Client: My target is ribosomal protein eL22 from Cyanidiaceae: MLAKTKKGSGTKKASNRRFVLDCSAPVGDAILDTASLEKFLQDRIKVNGKVGQLGDVVAVTRDGRTRITVLTRVPFSKRYLKYLAKKYLKKQQLRDFLRVVATGPDTYELRYFSIHDEDVEKDQEDMEDEE

The starting nanobody is: QVQLVESGGGLVQAGGSLRLSCAASGSDFRLVLAGWYRQAPGKQRELVAVIIGEVKTRYADSVEGRSTISSDNAKNTVYLQLSSLKPEDTAVYYCNALPRELTPPGPRPHYWGQGTQVTVSS

A model of the two together, with the target as the first chain:
């Protein structure tokens, strides 16, 4: 059965989704490589509670040097992508410098942290920032 | 407003060392991301080294093992130590920095210095 901690009612519909993670800024500054991020996502995305089970229901690909696209045929929330992106930034020791910012309904962008942003970004209690 | 001033360039013999400095001046800022780039005659500007948060560094393959980037927050200064210099290291070296208070979102340009010439003779 589906795990506890439901992701909301929108995940009940079995529909194809396309998410984009735009890494233009940190790639342009040579502190992030999308090939590394692509592999991290391919290795860490869980399907039915298990990693490494992407099969043909989740595809992670690069679009140019600076963007990652995630295509899904299973319930997969935009917030789950944000969580994994933050986890990657922490592994790369970049979490204190880069934010994962929603820039559209299915799009995130990695942006540098500013002084005005540091008081609103909370890691642990920020996990359910959906409607 | 932030201004960057490079220093430490000059003429050096092959096998020698140089320490380049990039002093950032202005008010109410902190350096978050800084880097050194170089441009040799007839070539495109290329990354030499980058540092973010005083701890995470990355180096171009051509200088890895022969260079060290570091920063001193108290002086708002970024350093590039070059050693075992070769004639192919001859270039204008540019400092690039992104101050915290002036960090707009997107691919906006960072601040750049005017460059300092490094010439390595054989």
């Amino acid at each position: 059965m589906l795990a506890k901690t439901k992701k909301g009612s929108g995940t009940k519909k079995a529909s194809n989704r396309r998410f984009v993670l735009d890494c233009s800024a940190p790639v342009g500054d040579a502190i992030l490589d999308t090939a590394s991020l692509e592999k991290f996502l391919q290795d860490r995305i869980k399907v039915n509670g298990k990693v490494g089970q992407l099969g043909d229901v989740v595809a992670v690909t690069r679009d140019g040097r600076t963007r990652i696209t995630v295509l899904t045929r299973v319930p997969f929330s935009k917030r789950y992508l944000k969580y994994l992106a933050k986890k990657y930034l922490k592994k790369q020791q970049l979490r204190d410098f880069l934010r994962v910012v929603a820039t559209g309904p299915d799009t995130y962008e990695l942006r540098y942290f500013s002084i005005h942003d540091e008081d609103v970004e909370k890691d642990q209690e920020d996990m359910e920032d959906e409607e | 407003q932030v201004q960057l001033v490079e220093s430490g360039g000059g003429l050096v013999q092959a096998g020698g060392s140089l320490r380049l400095s990039c002093a950032a001046s202005g008010s109410d800022f902190r350096l978050v991301l800084a880097g050194w780039y170089r441009q040799a005659p007839g070539k495109q500007r290329e990354l030499v080294a980058v540092i973010i948060g005083e701890v995470k560094t990355r180096y171009a393959d051509s200088v890895e093992g022969r260079s060290t980037i570091s920063s001193d927050n108290a002086k708002n200064t970024v350093y590039l130590q070059l050693s075992s210099l070769k004639p192919e290291d001859t270039a204008v070296y540019y400092c690039n920095a992104l101050p915290r208070e002036l960090t707009p979102p997107g691919p906006r340009p960072h601040y750049w210095g005017q460059g300092t010439q490094v010439t390595v003779s054989s």

How does it sit?

Consultant: Every structure and binding effect here is computed, not measured. Numbering runs sequentially along each chain. CDR1 touches target Asp29 and Phe97, CDR2 covers Ala30, Ile31, Gln92, Leu94 and Phe97, and CDR3 reaches Asp29, Tyr112, Ile115 and Glu118. Each design mutates the incumbent, the best nanobody so far.

Client: What about Ile52 to Thr with Gly53 to Asn, in CDR2?

Consultant: Ile52 packs against target Leu94 and Phe97, and Gly53 grazes Phe97. The design scores below the start, with no reliable placement. Polar side chains may suit this greasy patch poorly.

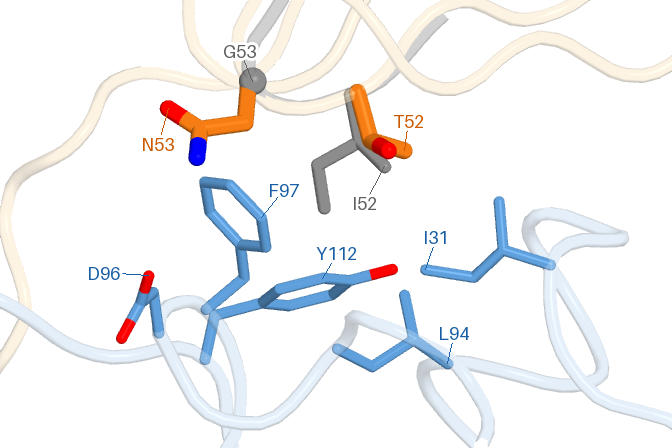
Ile52 to Thr and Gly53 to Asn overlaid on the earlier pose, with old side chains gray, new ones orange and target residues, including Leu94 and Phe97, blue. Here and below, any dashes link polar atoms that lie close in one sampled model; the text goes by what most predictions agree on, which may be fewer bonds.

Client: Val50 to Ile with Gly53 to Asp?

Consultant: Val50 rests on target Ile31, and Gly53 lies near Phe97. Predicted binding is reduced, and the docking is uncertain. Extra bulk or a charge beside the ring could be responsible.

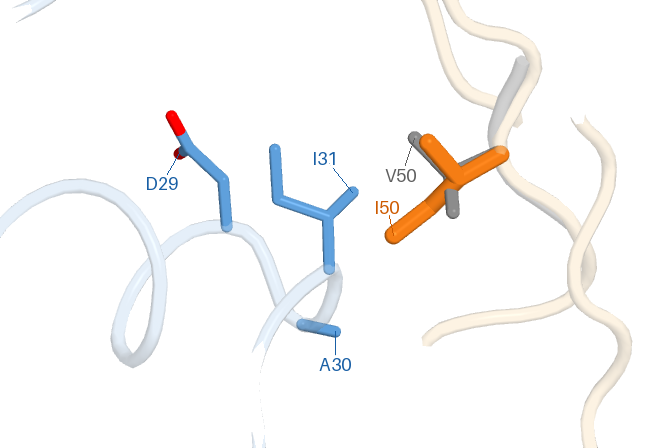
Val50 to Ile overlaid on the earlier pose, near target Ala30 and Ile31.

Client: Leu33 to Trp in CDR1, with Arg100 to Tyr in CDR3?

Consultant: Leu33 leans on target Asp29, while Arg100 forms a salt bridge with Glu118. This is inferior by the score and finds no convincing pose. Tyr cannot pair charges, and Trp may be too large.

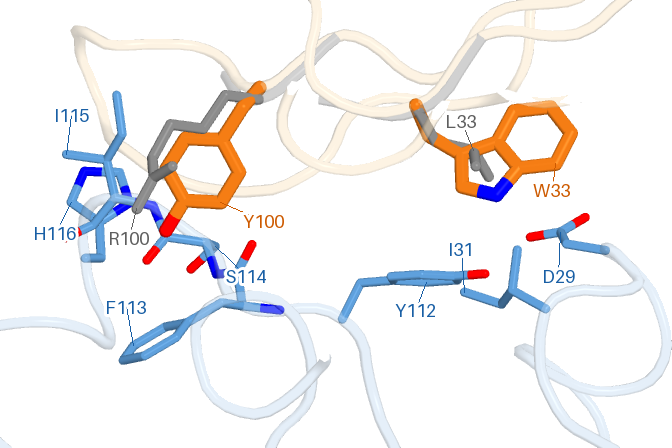
Leu33 to Trp and Arg100 to Tyr overlaid on the earlier pose, near target Asp29 and Ile115.

Client: Gly53 to Val with Arg58 to Ile?

Consultant: Gly53 skims target Phe97; Arg58 hydrogen-bonds to Ala30's backbone and lies against Ile31. The pair is predicted to diminish binding, leaving the pose unsettled. Ile cannot supply that bond, and position 53 may lack room for a side chain.

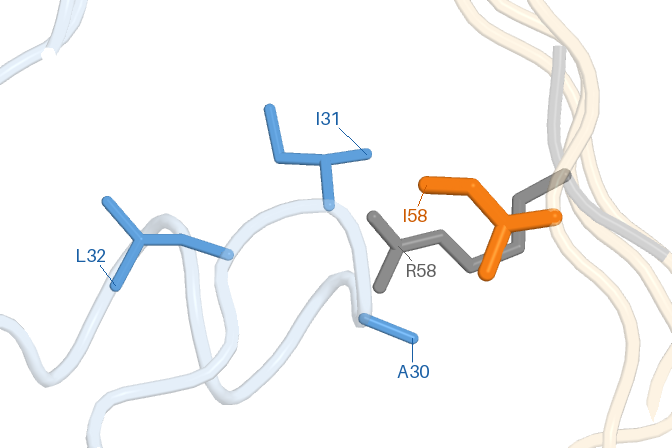
Arg58 to Ile beside target Ala30, Ile31 and Leu32.

Client: Leu33 to Ile with Leu98 to Val?

Consultant: These leucines contact target Asp29 and Tyr112, respectively. The design is predicted to bind more weakly and has no dependable placement. Both replacements branch nearer the backbone, so shape may matter as much as greasiness.

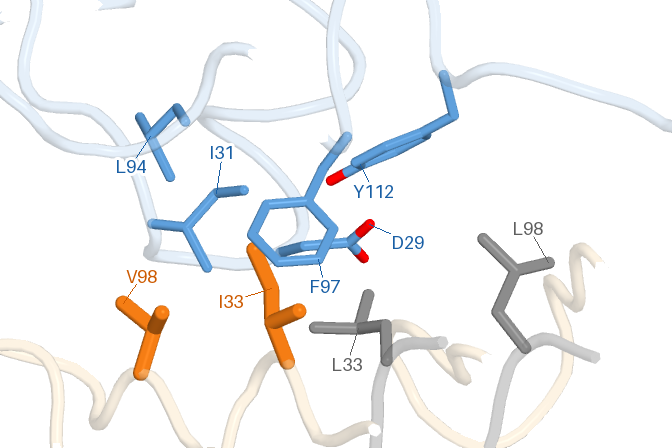
Leu33 to Ile and Leu98 to Val near target Asp29 and Tyr112.

Client: Val32 to Ile with Lys56 to Val?

Consultant: Val32 touches target Phe97; Lys56 hydrogen-bonds to Gln92's backbone and packs against Gln92 and Leu94. This scores above the start and becomes the incumbent. Ile32 keeps the Phe97 contact and Val56 meets Gln93, although Arg100's salt bridge and His110's packing on target Asp29 disappear. Nonpolar packing may compensate, but neither mutation is isolated.

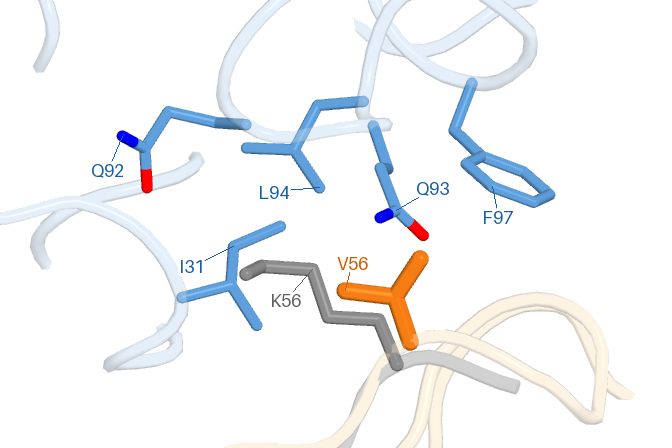
Lys56 to Val beside target Gln92, Gln93 and Leu94.

Client: Leu102 to Met with Pro104 to Gly?

Consultant: In CDR3, Leu102 brushes target Tyr112, Phe113 and Ser114, and Pro104 makes no lasting contact. Predicted binding is essentially unchanged, so the incumbent stays. Neither new residue engages steadily, suggesting both positions are peripheral.

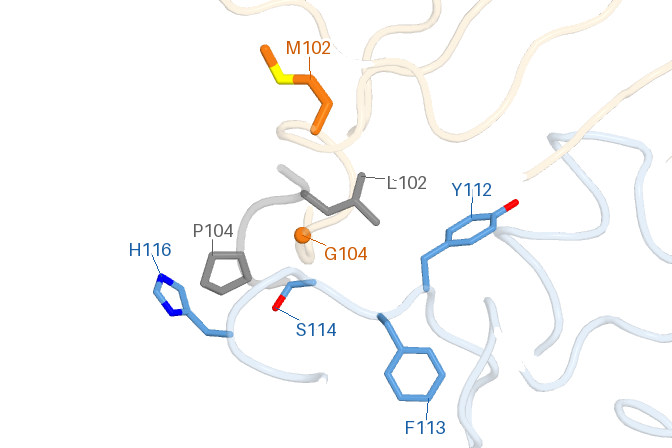
Leu102 to Met and Pro104 to Gly near target Tyr112, Phe113 and Ser114.

Client: Leu33 to Met with Arg58 to Ala?

Consultant: Leu33 sits against target Asp29, and Arg58 now hydrogen-bonds to Gln92. The design scores far below the incumbent, without a credible pose. Ala gives up Arg's reach and bonding, though flexible Met may also contribute.

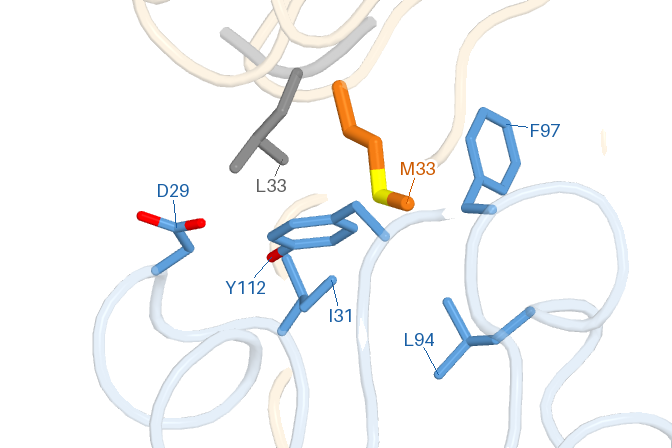
Leu33 to Met near target Asp29 and Ile31.

Client: Val50 to Ile with Leu102 to Met?

Consultant: Val50 covers target Ala30 and Ile31, while Leu102 only skims Tyr112 through Ser114. Predicted binding is reduced. Ile50 keeps Ile31 but loses Ala30, and Met102 grazes Ser114. Since Met102 seemed harmless before, a poorer fit at 50 is the likelier cause.

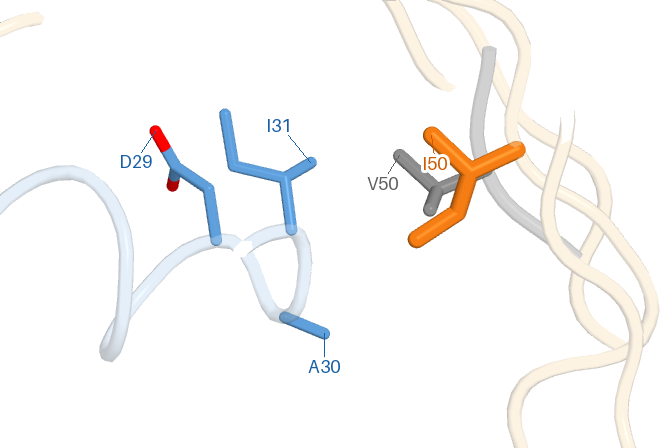
Val50 to Ile beside target Ala30 and Ile31.

Client: Ile52 to Phe with Arg100 to Met?

Consultant: Here Ile52 contacts target Phe97 and Tyr112, and Arg100 lies on Ile115. This is far inferior by the score, and its placement is unresolved. A rigid ring may crowd the target's aromatics, and Met removes a polar tip.

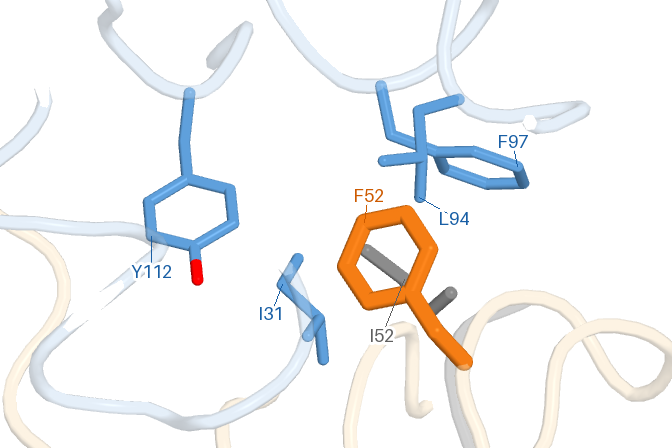
Ile52 to Phe near target Phe97 and Tyr112.

Client: Pro99 to Thr with Arg100 to Gln?

Consultant: Pro99 has no stable contact, and Arg100 rests on target Ile115. The pair is predicted to boost binding and is carried forward. Gln100 touches and hydrogen-bonds to target Ser114, while Thr99 stays unengaged. Leu33 gains contact with target Tyr112 and Arg108 bonds to its backbone, though Ile32 leaves Phe97. Gln's shorter, neutral side chain may suit Ser114, or replacing proline may let CDR3 settle.

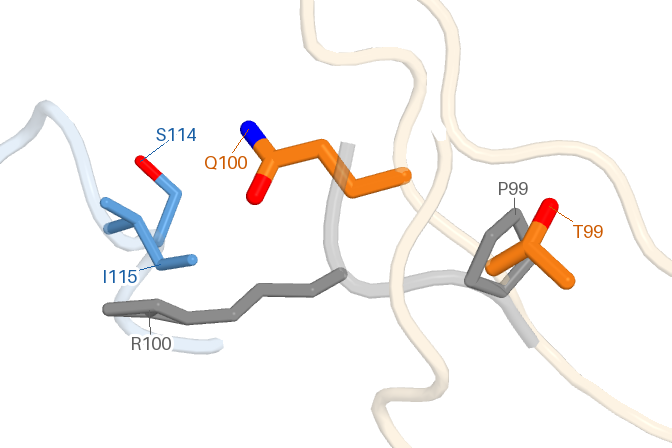
Pro99 to Thr and Arg100 to Gln near target Ser114 and Ile115, with the old binder overlaid on the new pose.

Client: Arg30 to Ala with Leu98 to Gln?

Consultant: Arg30, in CDR1, lightly touches target Phe113 through Ile115, and Leu98 packs against Tyr112. The design is predicted to bind far more weakly. The new Ala merely grazes Ile115. Gln98 still meets Tyr112, but Ile32 and Arg108 lose their contacts with it. A polar amide may disrupt packing around that ring, though losing Arg30 could matter too.

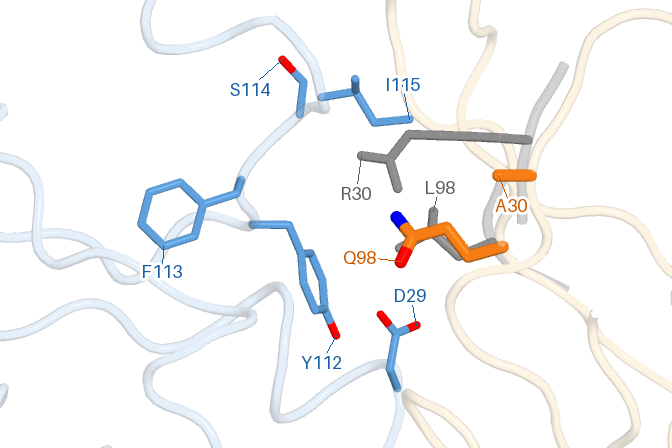
Arg30 to Ala and Leu98 to Gln near target Tyr112, Phe113 and Ile115.

Client: Arg108 to Phe alone?

Consultant: This CDR3 arginine hydrogen-bonds to target Tyr112's backbone. The mutant is superior by the score and becomes the incumbent. Phe108 packs against Tyr112 and Ser114, while Ile32 loosens from Tyr112. Broad contact from a ring apparently outweighs the lost bond.

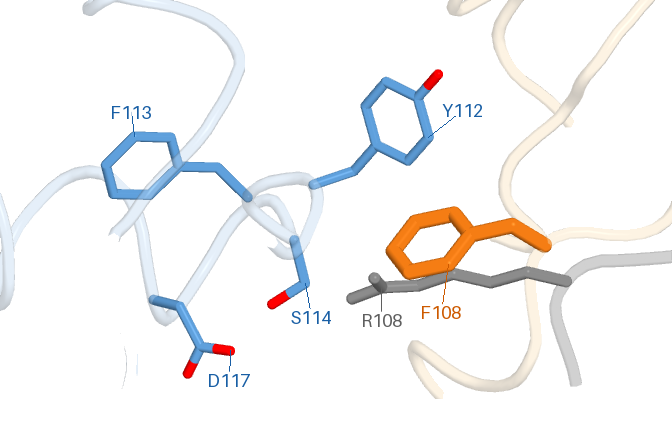
Arg108 to Phe beside target Tyr112 and Ser114.

Client: Leu33 to Ile with His110 to Lys?

Consultant: Leu33 contacts target Asp29 and Ile31; His110 touches and hydrogen-bonds to Asp29. Predicted binding is greatly reduced. Lys110 forms a salt bridge with Asp29, Ile33 trades Asp29 for Tyr112, and Phe108 gains Phe113. However, Arg30 loses a bond to target Phe113's backbone and Ile52 leaves Tyr112, so the new charge pair may not offset disturbed packing.

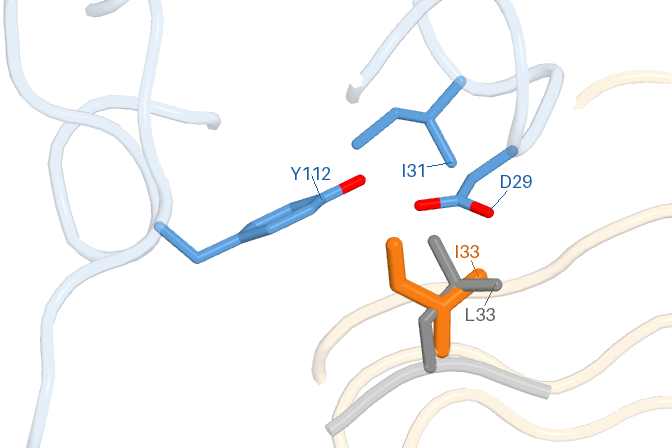
Leu33 to Ile near target Asp29, Ile31 and Tyr112.

Client: Ile32 to Ala with Phe108 to Tyr?

Consultant: Ile32 just brushes target Tyr112, and Phe108 covers Tyr112 and Ser114. This scores far below the incumbent. Tyr108 keeps that packing and adds a bond to Ser114's backbone, but Ala32 makes no steady contact and Arg30's backbone bond goes. Perhaps Ile32 supports CDR1's shape, though the hydroxyl could also be costly.

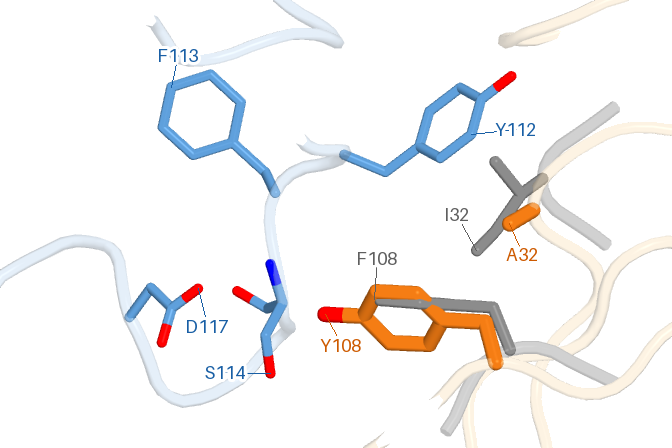
Ile32 to Ala and Phe108 to Tyr near target Tyr112 and Ser114.

Client: Leu33 to Ile by itself?

Consultant: Leu33 lies against target Asp29 and Ile31. The mutation is predicted to diminish binding sharply. Ile33 keeps both contacts and adds Tyr112, and Gln100 gains Ile115. Yet Arg30 loses its bond to target Phe113, Val50 leaves Ala30 and Ile52 leaves Tyr112. The altered branching seems to unsettle neighboring contacts, which could also explain the result with Lys110.

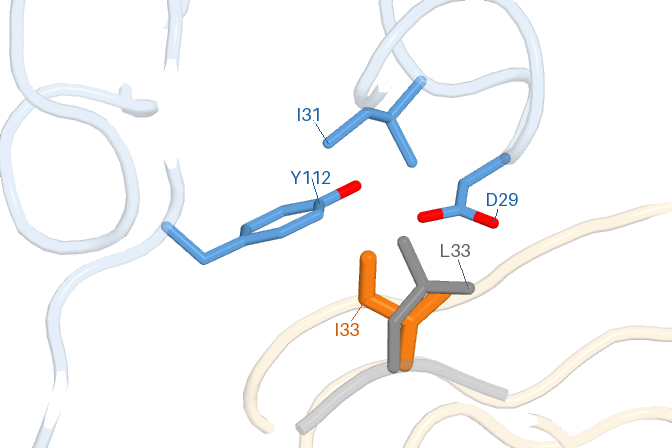
Leu33 to Ile beside target Asp29, Ile31 and Tyr112.

Client: Leu33 to Tyr with Leu102 to Gly?

Consultant: Leu33 touches target Asp29 and Ile31, while Leu102 grazes Ile115. The design is far inferior by the score, with no trustworthy pose. The ring may not fit, or glycine may slacken CDR3.

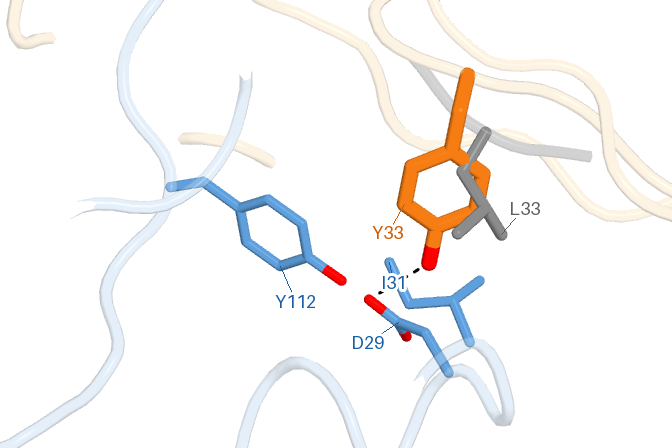
Leu33 to Tyr near target Asp29, Ile31 and Tyr112.

Client: Leu33 to Met with Phe108 to Leu?

Consultant: Leu33 meets target Asp29 and Ile31, and Phe108 meets Tyr112 and Ser114. This is predicted to bind more weakly. Met33 adds Tyr112 and Leu102 gains Ile115, but Val50 loses Ala30, and Leu108 only skims Tyr112 through Ser114. Both the missing ring and the reshaped packing could contribute.

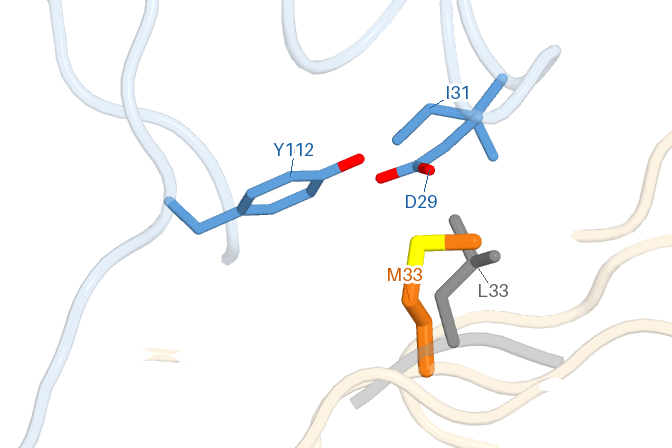
Leu33 to Met beside target Asp29, Ile31 and Tyr112.

Client: Which design is best overall?

Consultant: The one combining Val32 to Ile, Lys56 to Val, Pro99 to Thr, Arg100 to Gln and Arg108 to Phe. It scores far above the start, with moderate confidence in its predicted interface: QVQLVESGGGLVQAGGSLRLSCAASGSDFRLILAGWYRQAPGKQRELVAVIIGEVVTRYADSVEGRSTISSDNAKNTVYLQLSSLKPEDTAVYYCNALTQELTPPGPFPHYWGQGTQVTVSS

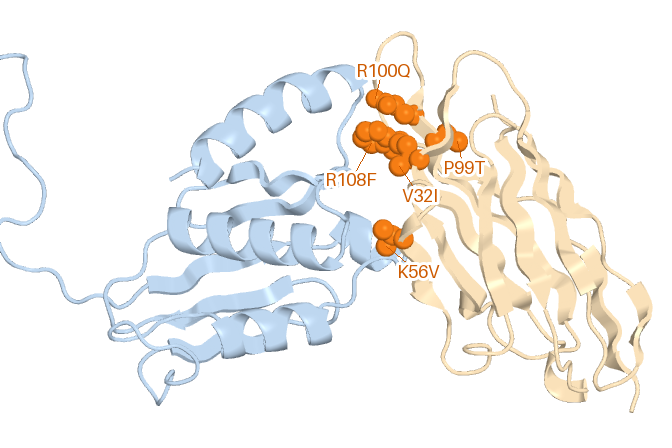
The final complex, with the target pale blue, the binder pale orange and mutated side chains as orange spheres.

Client: So what does this target want?

Consultant: The predictions favor closely fitted nonpolar side chains: Leu33, Val50 and Ile52 around target Ile31, Val56 against Gln93 and Leu94, and Ile52, Leu98 and Phe108 around Tyr112. Polar residues complete the interface, with His110 bonding to target Asp29, Arg30 to Phe113's backbone, Gln100 resting on Ser114 and Arg58 on Ile31.

The firmest preferences are Leu over Ile at binder position 33 and Phe over Arg at 108. Paired mutations more tentatively argue against rings at 33 or 52, extra bulk at 50, replacing Gly53 or Leu98, and trimming Arg30, Ile32 or Arg58. Avoid gaining a salt bridge or hydrogen bond at the expense of the surrounding fit.